The starting design is an 81-residue minibinder made of three helices, set against a Tafazzin family protein from Eucestoda, the tapeworms. No measurement supports any structure or binding outcome given here; all of them are computed.

Target sequence: MQAQSAIPIDLAFRIYRNARDRTLFQRVFHLTSLCLNAFIIKSALLRHNFKIINQNTLLDLVRDRPAFQPLITVSNHHCCLDDFLLTAGILPMSLILDVDKIRWTLAAVDICFINILYKTFFASGKGIPVWRRTRDLTTGHILNTGLGVDQPSIDFSLDLLNSGRWLHMFPQGRVVLPEEREREAEFRLRWGIGRLIAESKVDPIILPVWHCNFDSLNPPTPPYFVNTVSRILGTPQCLTVTVGQPFQLGWLKNKLQRSLTGRTDSRQQLHAGLTAAVQNALYKLKIFAEAEHEKHKAHIKQR
Starting design: MKDLDSPESKYKANEIDKLSLKIARKWIEVSKLAEKGNDEEALKTIKEGFKIIFKNLKAMRKLLDEEDKEEFDKFFGIKDD

Predicted structure:
Amino acid sequence: MQAQSAIPIDLAFRIYRNARDRTLFQRVFHLTSLCLNAFIIKSALLRHNFKIINQNTLLDLVRDRPAFQPLITVSNHHCCLDDFLLTAGILPMSLILDVDKIRWTLAAVDICFINILYKTFFASGKGIPVWRRTRDLTTGHILNTGLGVDQPSIDFSLDLLNSGRWLHMFPQGRVVLPEEREREAEFRLRWGIGRLIAESKVDPIILPVWHCNFDSLNPPTPPYFVNTVSRILGTPQCLTVTVGQPFQLGWLKNKLQRSLTGRTDSRQQLHAGLTAAVQNALYKLKIFAEAEHEKHKAHIKQR
Amino acid sequence: MKDLDSPESKYKANEIDKLSLKIARKWIEVSKLAEKGNDEEALKTIKEGFKIIFKNLKAMRKLLDEEDKEEFDKFFGIKDD
Repeated sequence: MQAQSAIPIDLAFRIYRNARDRTLFQRVFHLTSLCLNAFIIKSALLRHNFKIINQNTLLDLVRDRPAFQPLITVSNHHCCLDDFLLTAGILPMSLILDVDKIRWTLAAVDICFINILYKTFFASGKGIPVWRRTRDLTTGHILNTGLGVDQPSIDFSLDLLNSGRWLHMFPQGRVVLPEEREREAEFRLRWGIGRLIAESKVDPIILPVWHCNFDSLNPPTPPYFVNTVSRILGTPQCLTVTVGQPFQLGWLKNKLQRSLTGRTDSRQQLHAGLTAAVQNALYKLKIFAEAEHEKHKAHIKQR
Repeated sequence: MKDLDSPESKYKANEIDKLSLKIARKWIEVSKLAEKGNDEEALKTIKEGFKIIFKNLKAMRKLLDEEDKEEFDKFFGIKDD
């Protein structure tokens, strides 16, 4: 109800608010930050075996999709820096310079333990802060109730989609730790994706992406900065990104709207049905992506 | 934030953009050197890129008003000298 009125005032959230106001400072800040982050991440990846499967599917959508056609990319969330590893790893520098074409990303900023590093890459990478429900993993107690699917950051995301922009999401809703990964396909995808698809004026193109082994460079163990630098400078790792096939869910939206007419829970069931379709596509890609990652590792080993 | 419509602020913004483009050109240079296997020169060029990044951050800071400078310095762990 009123819990959303107190967005923290710090530089990261001022950047978010200034983007809404379209100031000269906003443009300069985003270009600088995207170039800085891209340089850092691309330089780090030079030491590692980084392979991208189906890269041109994403590049073509970024460069050449129709005007005002929104794009939503969705991926697994296995480490705090995976958004920047994806963006800087997949996109050439020349495309990153075209700041208006680069994704905005929805990410829960309250789950990261690397405050300085994460804040630098997140805020500078066109991040949209999201307050989500969190639990103590040991006790199961709710630590933070979150702001739900109707929070102001989702409204801003709809405005971006309605302008034809590219939005990236981690619909798992948190960083999935290594011990949770055997069961991650059982996780119901969280909040927002169903609403965004249902309420976008133009049917968004949805593109699933899966990455493997990103947490080998960005482990979830403190001290986070030292451990990340140590892994980047350490033994070369095999990292694999698999870009899936694009799809649209307008047909499913229309089907569900017709079957739900008159029901009191029709909005929630529409969101849930659209989210379930995205979930199916993402976890089917996981299976293919993991097989491609094993091929990548085997190839490097036989070299 | 300072008045960004003033001629002085617009001049500073253009200088920041030029530094950002230098960073991008440094990456292109790094990429070509790494493709050729010139790892020593690629590392030297990476170090040059980080020097430009620090210049860029300092120039960015000059556009900020005092409240934003305090927040910038807290975020980056910078002492104001």

In the modelled complex, the binder lies across a largely greasy, helical surface of the target. Helix 1 supplies most of the contact: I16 rests against target V28, L21 and A24 reach target L97, I23 meets target C35 and F39, and W27 spans target F39, K42, S43, L46 and M93. S20 adds a hydrogen bond to target T32. Helix 2 contributes I46, F50, I53, L57, M60 and L63, which cover target residues from F25 to S43. At the edge, D68 in helix 3 forms a salt bridge with target R14. This design is the first reference.

### L21->G, L64->T, E71->D

The first variant combines L21->G in helix 1, L64->T in the loop before helix 3, and E71->D in helix 3, and is predicted to be strongly deleterious. L21 covers target L97, whereas G21 has no steady contact. T64 only grazes target F29, and D71 loses the light touch E71 had on target L11. Glycine has no side chain to cover a greasy surface, which may explain part of the loss, but the three mutations are not separated. The starting design remains the reference.

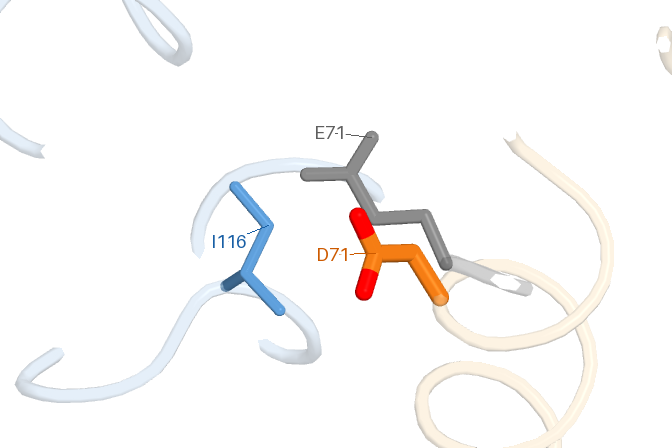
Close-up of E71->D near target I116, with the old side chain in gray, the new one in orange and the target's residues in blue. The close-ups each come from a single predicted structure, whose polar contacts are dashed; some don't hold up in repeat predictions, and the text doesn't count them.

### I16->W, E71->M, F75->E

This variant places I16->W in helix 1 and E71->M and F75->E in helix 3. It is predicted to be strongly deleterious. W16 still meets target V28, M71 moves from target L11 to N115, and E75 sits against target L117 and P223, where F75 had lightly touched I116 and T120. The whole pose shifts, and M60 loses target F29 and T32. A charged E75 is probably a poor match for greasy L117, though the shared test cannot isolate it. The reference is unchanged.

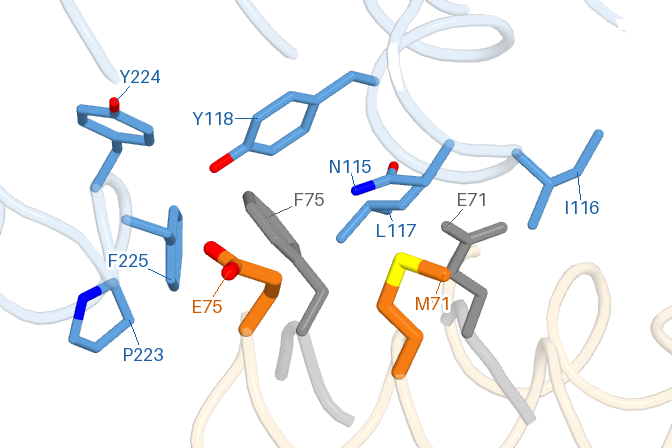
Close-up of F75->E and E71->M, with target residues N115, I116, L117 and P223 among those drawn.

### K10->I, D17->E

Two helix 1 mutations, K10->I and D17->E, make up a variant that is predicted to be beneficial. K10 only grazes target L24, while I10 rests against target F25. D17 lightly touches target V28 and L31; E17 forms a salt bridge with target R27. Nearby, A13 also reaches F25 and I16 reaches T32. An apolar side chain at position 10 may suit the greasy surface better than a charged lysine, but the credit cannot be divided between the two. Both mutations carry forward in the new reference.

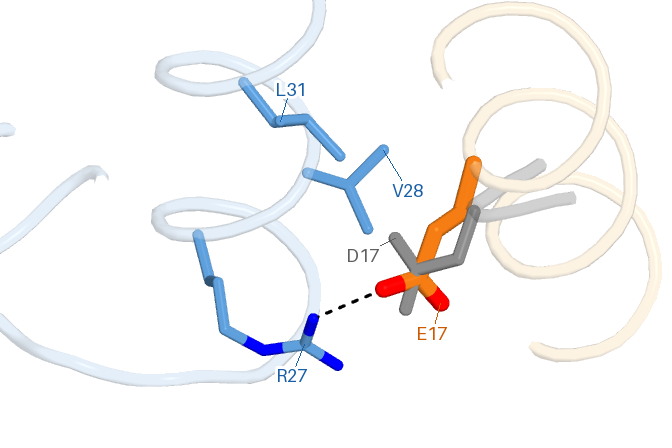
Close-up of D17->E, with target residues R27, V28 and L31.

### I46->H, I53->T

Here helix 2 takes both mutations, I46->H and I53->T, and the result is predicted to be strongly deleterious. H46 keeps the contact with target S43, adds a hydrogen bond to it, and also meets target F39. I53 covers target L36, F39 and I40, but T53 retains only L36. The smaller, more polar threonine probably fills this greasy patch less well, although the pair was tested together. The reference stays as it was.

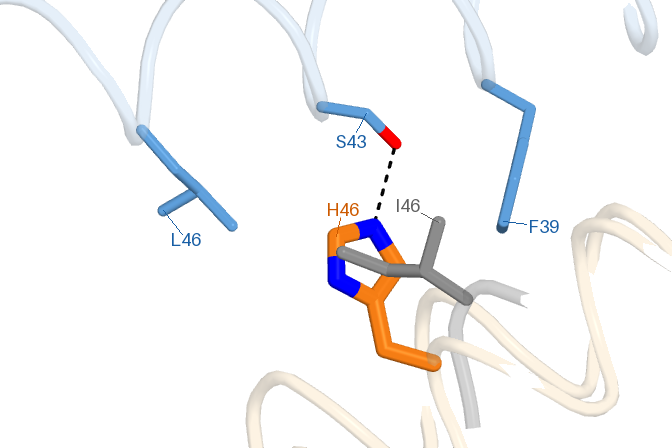
Close-up of I46->H, with target residues F39, S43 and L46.

### E17->Q, I46->N, F75->A

With E17->Q in helix 1, I46->N in helix 2 and F75->A in helix 3, the variant is predicted to be neutral. Q17 gives up the salt bridge with target R27 and rests against target L31. N46 meets target F39 and hydrogen-bonds to S43, while A75 contacts target I116 instead of L117. The side chain of E71 also gains a hydrogen bond to the backbone of target L11. New polar contacts may offset the lost charge pair. None of the three mutations is kept.

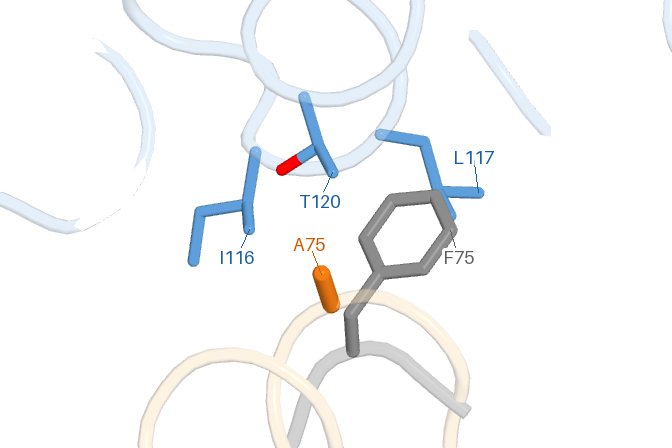
Close-up of F75->A, with target residues I116, L117 and T120.

### A24->V, I46->V, L57->P

A variant with A24->V in helix 1 and I46->V and L57->P in helix 2 is predicted to be strongly deleterious. In the reference, A24 sits against target M93 and L97, I46 against S43, and L57 against L36. The model gives no reliable placement for the variant, so its new contacts cannot be read. Proline tends to disrupt a helix, which makes L57->P a plausible contributor, but not a proven one. The reference does not change.

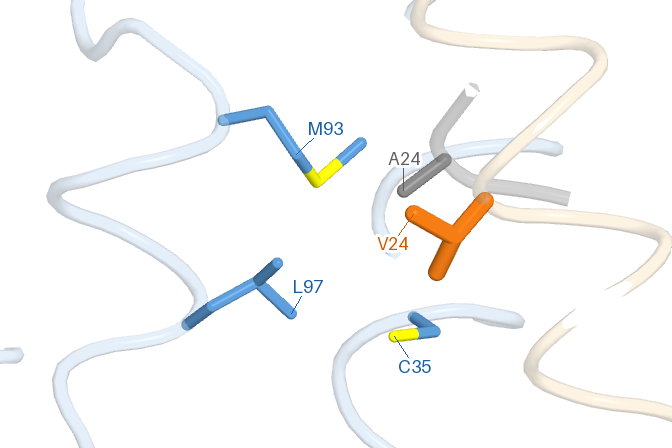
Close-up of A24->V, with target residues C35, M93 and L97.

### I53->R, F75->Y

I53->R in helix 2 and F75->Y in helix 3 together are predicted to be strongly deleterious. I53 covers target L36, F39 and I40, and F75 rests against target L117. Once both are replaced, the binder's position is too uncertain for contacts to be assigned. A likely difficulty is the positive charge of arginine facing a greasy patch; the part played by Y75 remains unknown. The reference is retained.

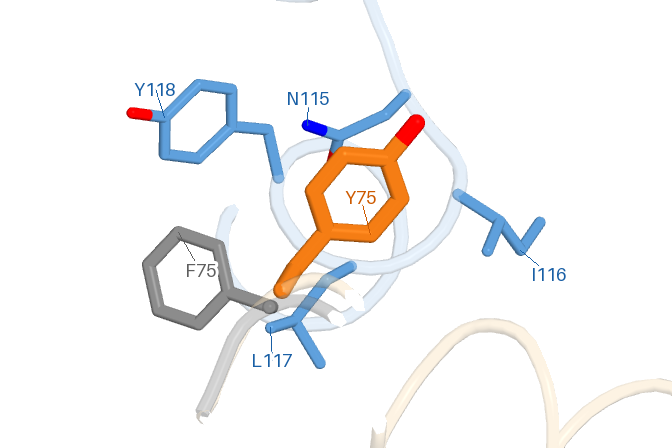
Close-up of F75->Y, with target residues N115, I116, L117 and Y118.

### L4->M, N56->I

This variant, with L4->M in the N-terminal loop and N56->I in helix 2, is predicted to be neutral. M4 keeps the contact with target F25, as expected from one flexible greasy side chain replacing another. I56 settles against target L36, which N56 only grazed, but L57 loses L36 and M60 loses T32. The gain and the losses may roughly cancel. Neither mutation enters the reference.

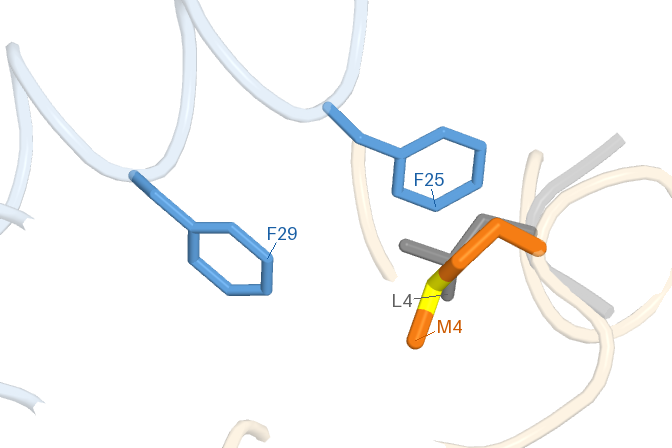
Close-up of L4->M, with target residues F25 and F29.

### K12->L, A24->G, S31->E

Helix 1 carries all three mutations, K12->L, A24->G and S31->E, and the variant is predicted to be beneficial. Position 12 has no steady target contact before or after. G24 only grazes target M93 and L97, which A24 had met more fully. E31 lightly touches target K42, P92 and M93, where S31 touched nothing steadily. The opposite charges of E31 and K42 may help, but these contacts explain the gain only weakly, and no single mutation can claim it. All three join K10->I and D17->E in the new reference.

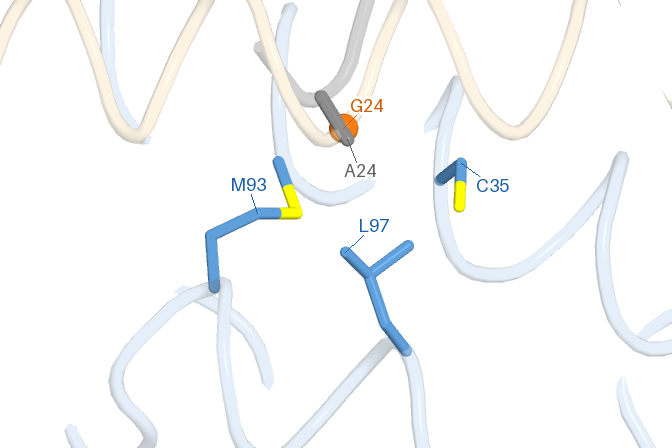
Close-up of A24->G, with target residues C35, M93 and L97.

### M1->Y, S20->Q, W27->M

M1->Y in the N-terminal loop is joined by S20->Q and W27->M in helix 1, and the variant is predicted to be deleterious. Y1 exchanges target N18 and F29 for a hydrogen bond to T120. Q20 keeps the hydrogen bond to target T32 and its side chain adds one to the backbone of V28. M27 still meets target F39, K42 and M93 but loses S43 and L46. Losing the broad aromatic surface of tryptophan is a reasonable suspect, though not an isolated one. The reference holds.

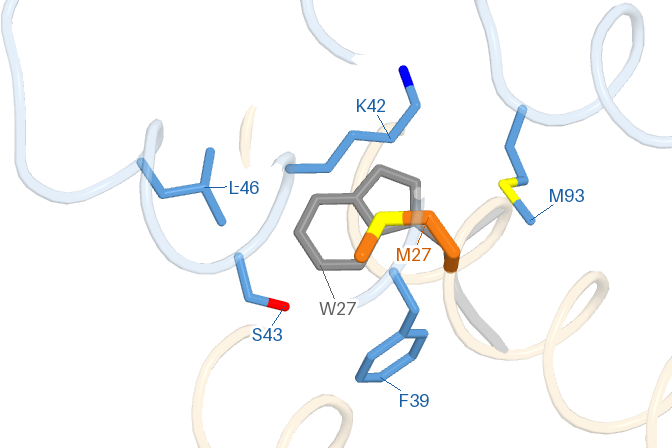
Close-up of W27->M, with target residues F39, K42, S43, L46 and M93.

### E17->K, I23->V

Both mutations, E17->K and I23->V, lie in helix 1, and together they are predicted to be neutral. E17 rests against target V28 in the current reference, without a salt bridge; K17 only grazes V28 and L31. V23 keeps target L36 and F39 but loses C35. Valine is slightly smaller than isoleucine and equally apolar, which fits the small change. The reference is not updated.

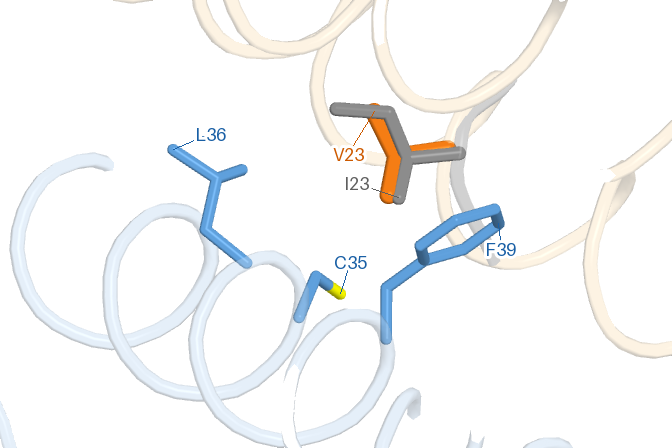
Close-up of I23->V, with target residues C35, L36 and F39.

### I46->Y, M60->I, L64->F

I46->Y and M60->I in helix 2, with L64->F in the following loop, give a variant predicted to be neutral. Y46 keeps target F39 and adds both contact and a hydrogen bond with S43. I60 only grazes target T32, whereas M60 also covers F29. F64 turns from target L11 to I15. The gains around S43 may balance the losses elsewhere. The reference remains in place.

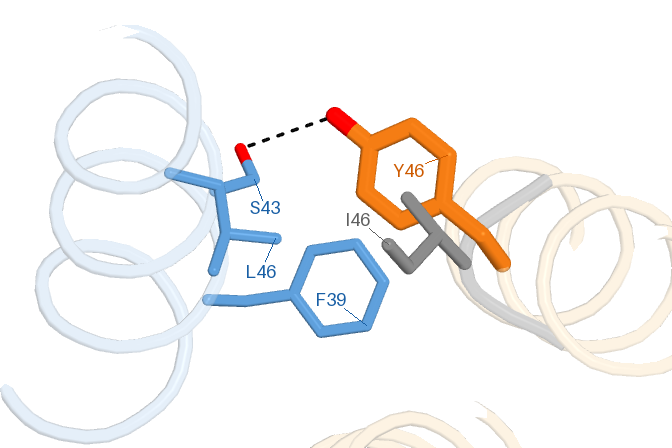
Close-up of I46->Y, with target residues F39, S43 and L46.

### N56->R, L57->Q, F75->H

The next variant has N56->R and L57->Q in helix 2 and F75->H in helix 3, and is predicted to be deleterious. R56 gains contact and a hydrogen bond with target T32, but Q57 only grazes target L36, which L57 covers. H75 keeps target I116 and exchanges L117 for K119. Placing polar glutamine against greasy L36 may cost more than the new hydrogen bond returns. No mutation is carried forward.

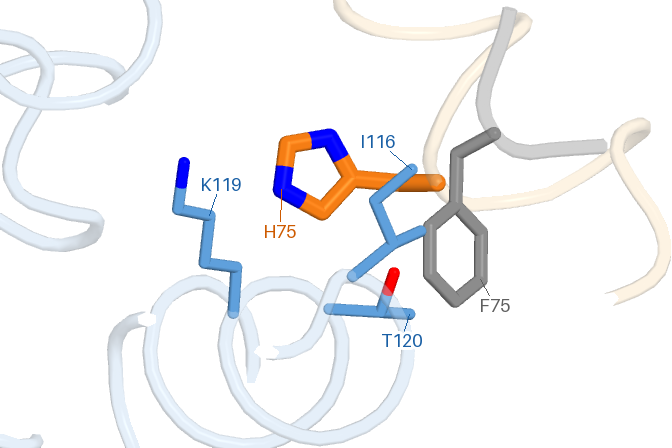
Close-up of F75->H, with target residues I116, K119 and T120.

### I16->L, S20->I, F50->V

I16->L and S20->I in helix 1, together with F50->V in helix 2, are predicted to be strongly deleterious. L16 keeps target V28 but loses T32. I20 gains target C35 and gives up the hydrogen bond to T32. V50 only grazes target F39, whereas F50 also covers I40 and S43. Valine's smaller, non-aromatic side chain may leave this patch poorly covered, but the three effects are not separated. The reference is unchanged.

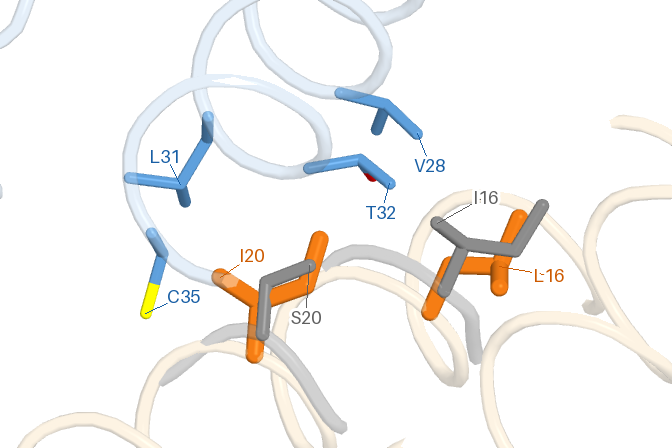
Close-up of S20->I and I16->L, with target residues V28, L31, T32 and C35.

### The final design and what the target favors

The final reference carries K10->I, K12->L, D17->E, A24->G and S31->E, and is predicted to be a large improvement on the starting design.

Final design: MKDLDSPESIYLANEIEKLSLKIGRKWIEVEKLAEKGNDEEALKTIKEGFKIIFKNLKAMRKLLDEEDKEEFDKFFGIKDD

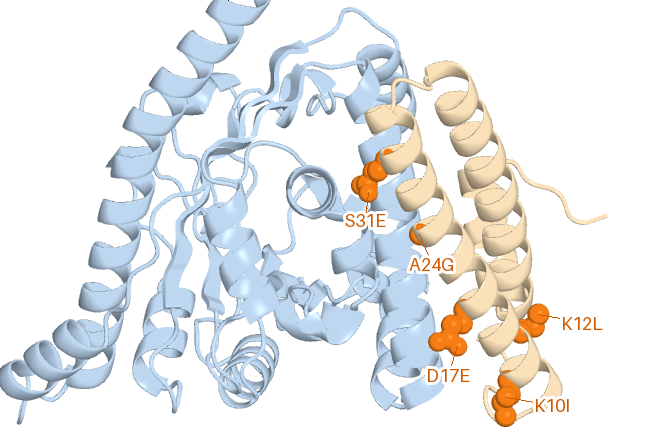
The whole final complex, with the target in pale blue, the binder in pale orange and the side chains that differ from the start as orange spheres.

The predictions favor a binder that covers the target's greasy helical surface with well-filled apolar side chains. W27 and F50 provide broad aromatic contact around target F39, and I53 covers L36 and F39. Both variants that replace I53, with threonine or arginine, are strongly deleterious, though each has a second mutation. L57 is best kept apolar, since proline and glutamine there appear only in losing combinations. I16 and L21 also look worth keeping, with the same caution.

Some positions are more forgiving. I23 accepts valine, L4 accepts methionine, and position 46 accepts asparagine or tyrosine in neutral variants. Position 17 tolerates glutamine or lysine, so its charge does not appear essential. Position 75 tolerates alanine, while glutamate, tyrosine and histidine occur only in losing combinations.

At position 24, small side chains are the safer choice: glycine belongs to a beneficial set, valine to a failed one. S20 is favored for its hydrogen bond to target T32, and D68 for its salt bridge with R14. The main things to avoid are charge facing the greasy center, proline within helix 2, and the loss of large apolar side chains.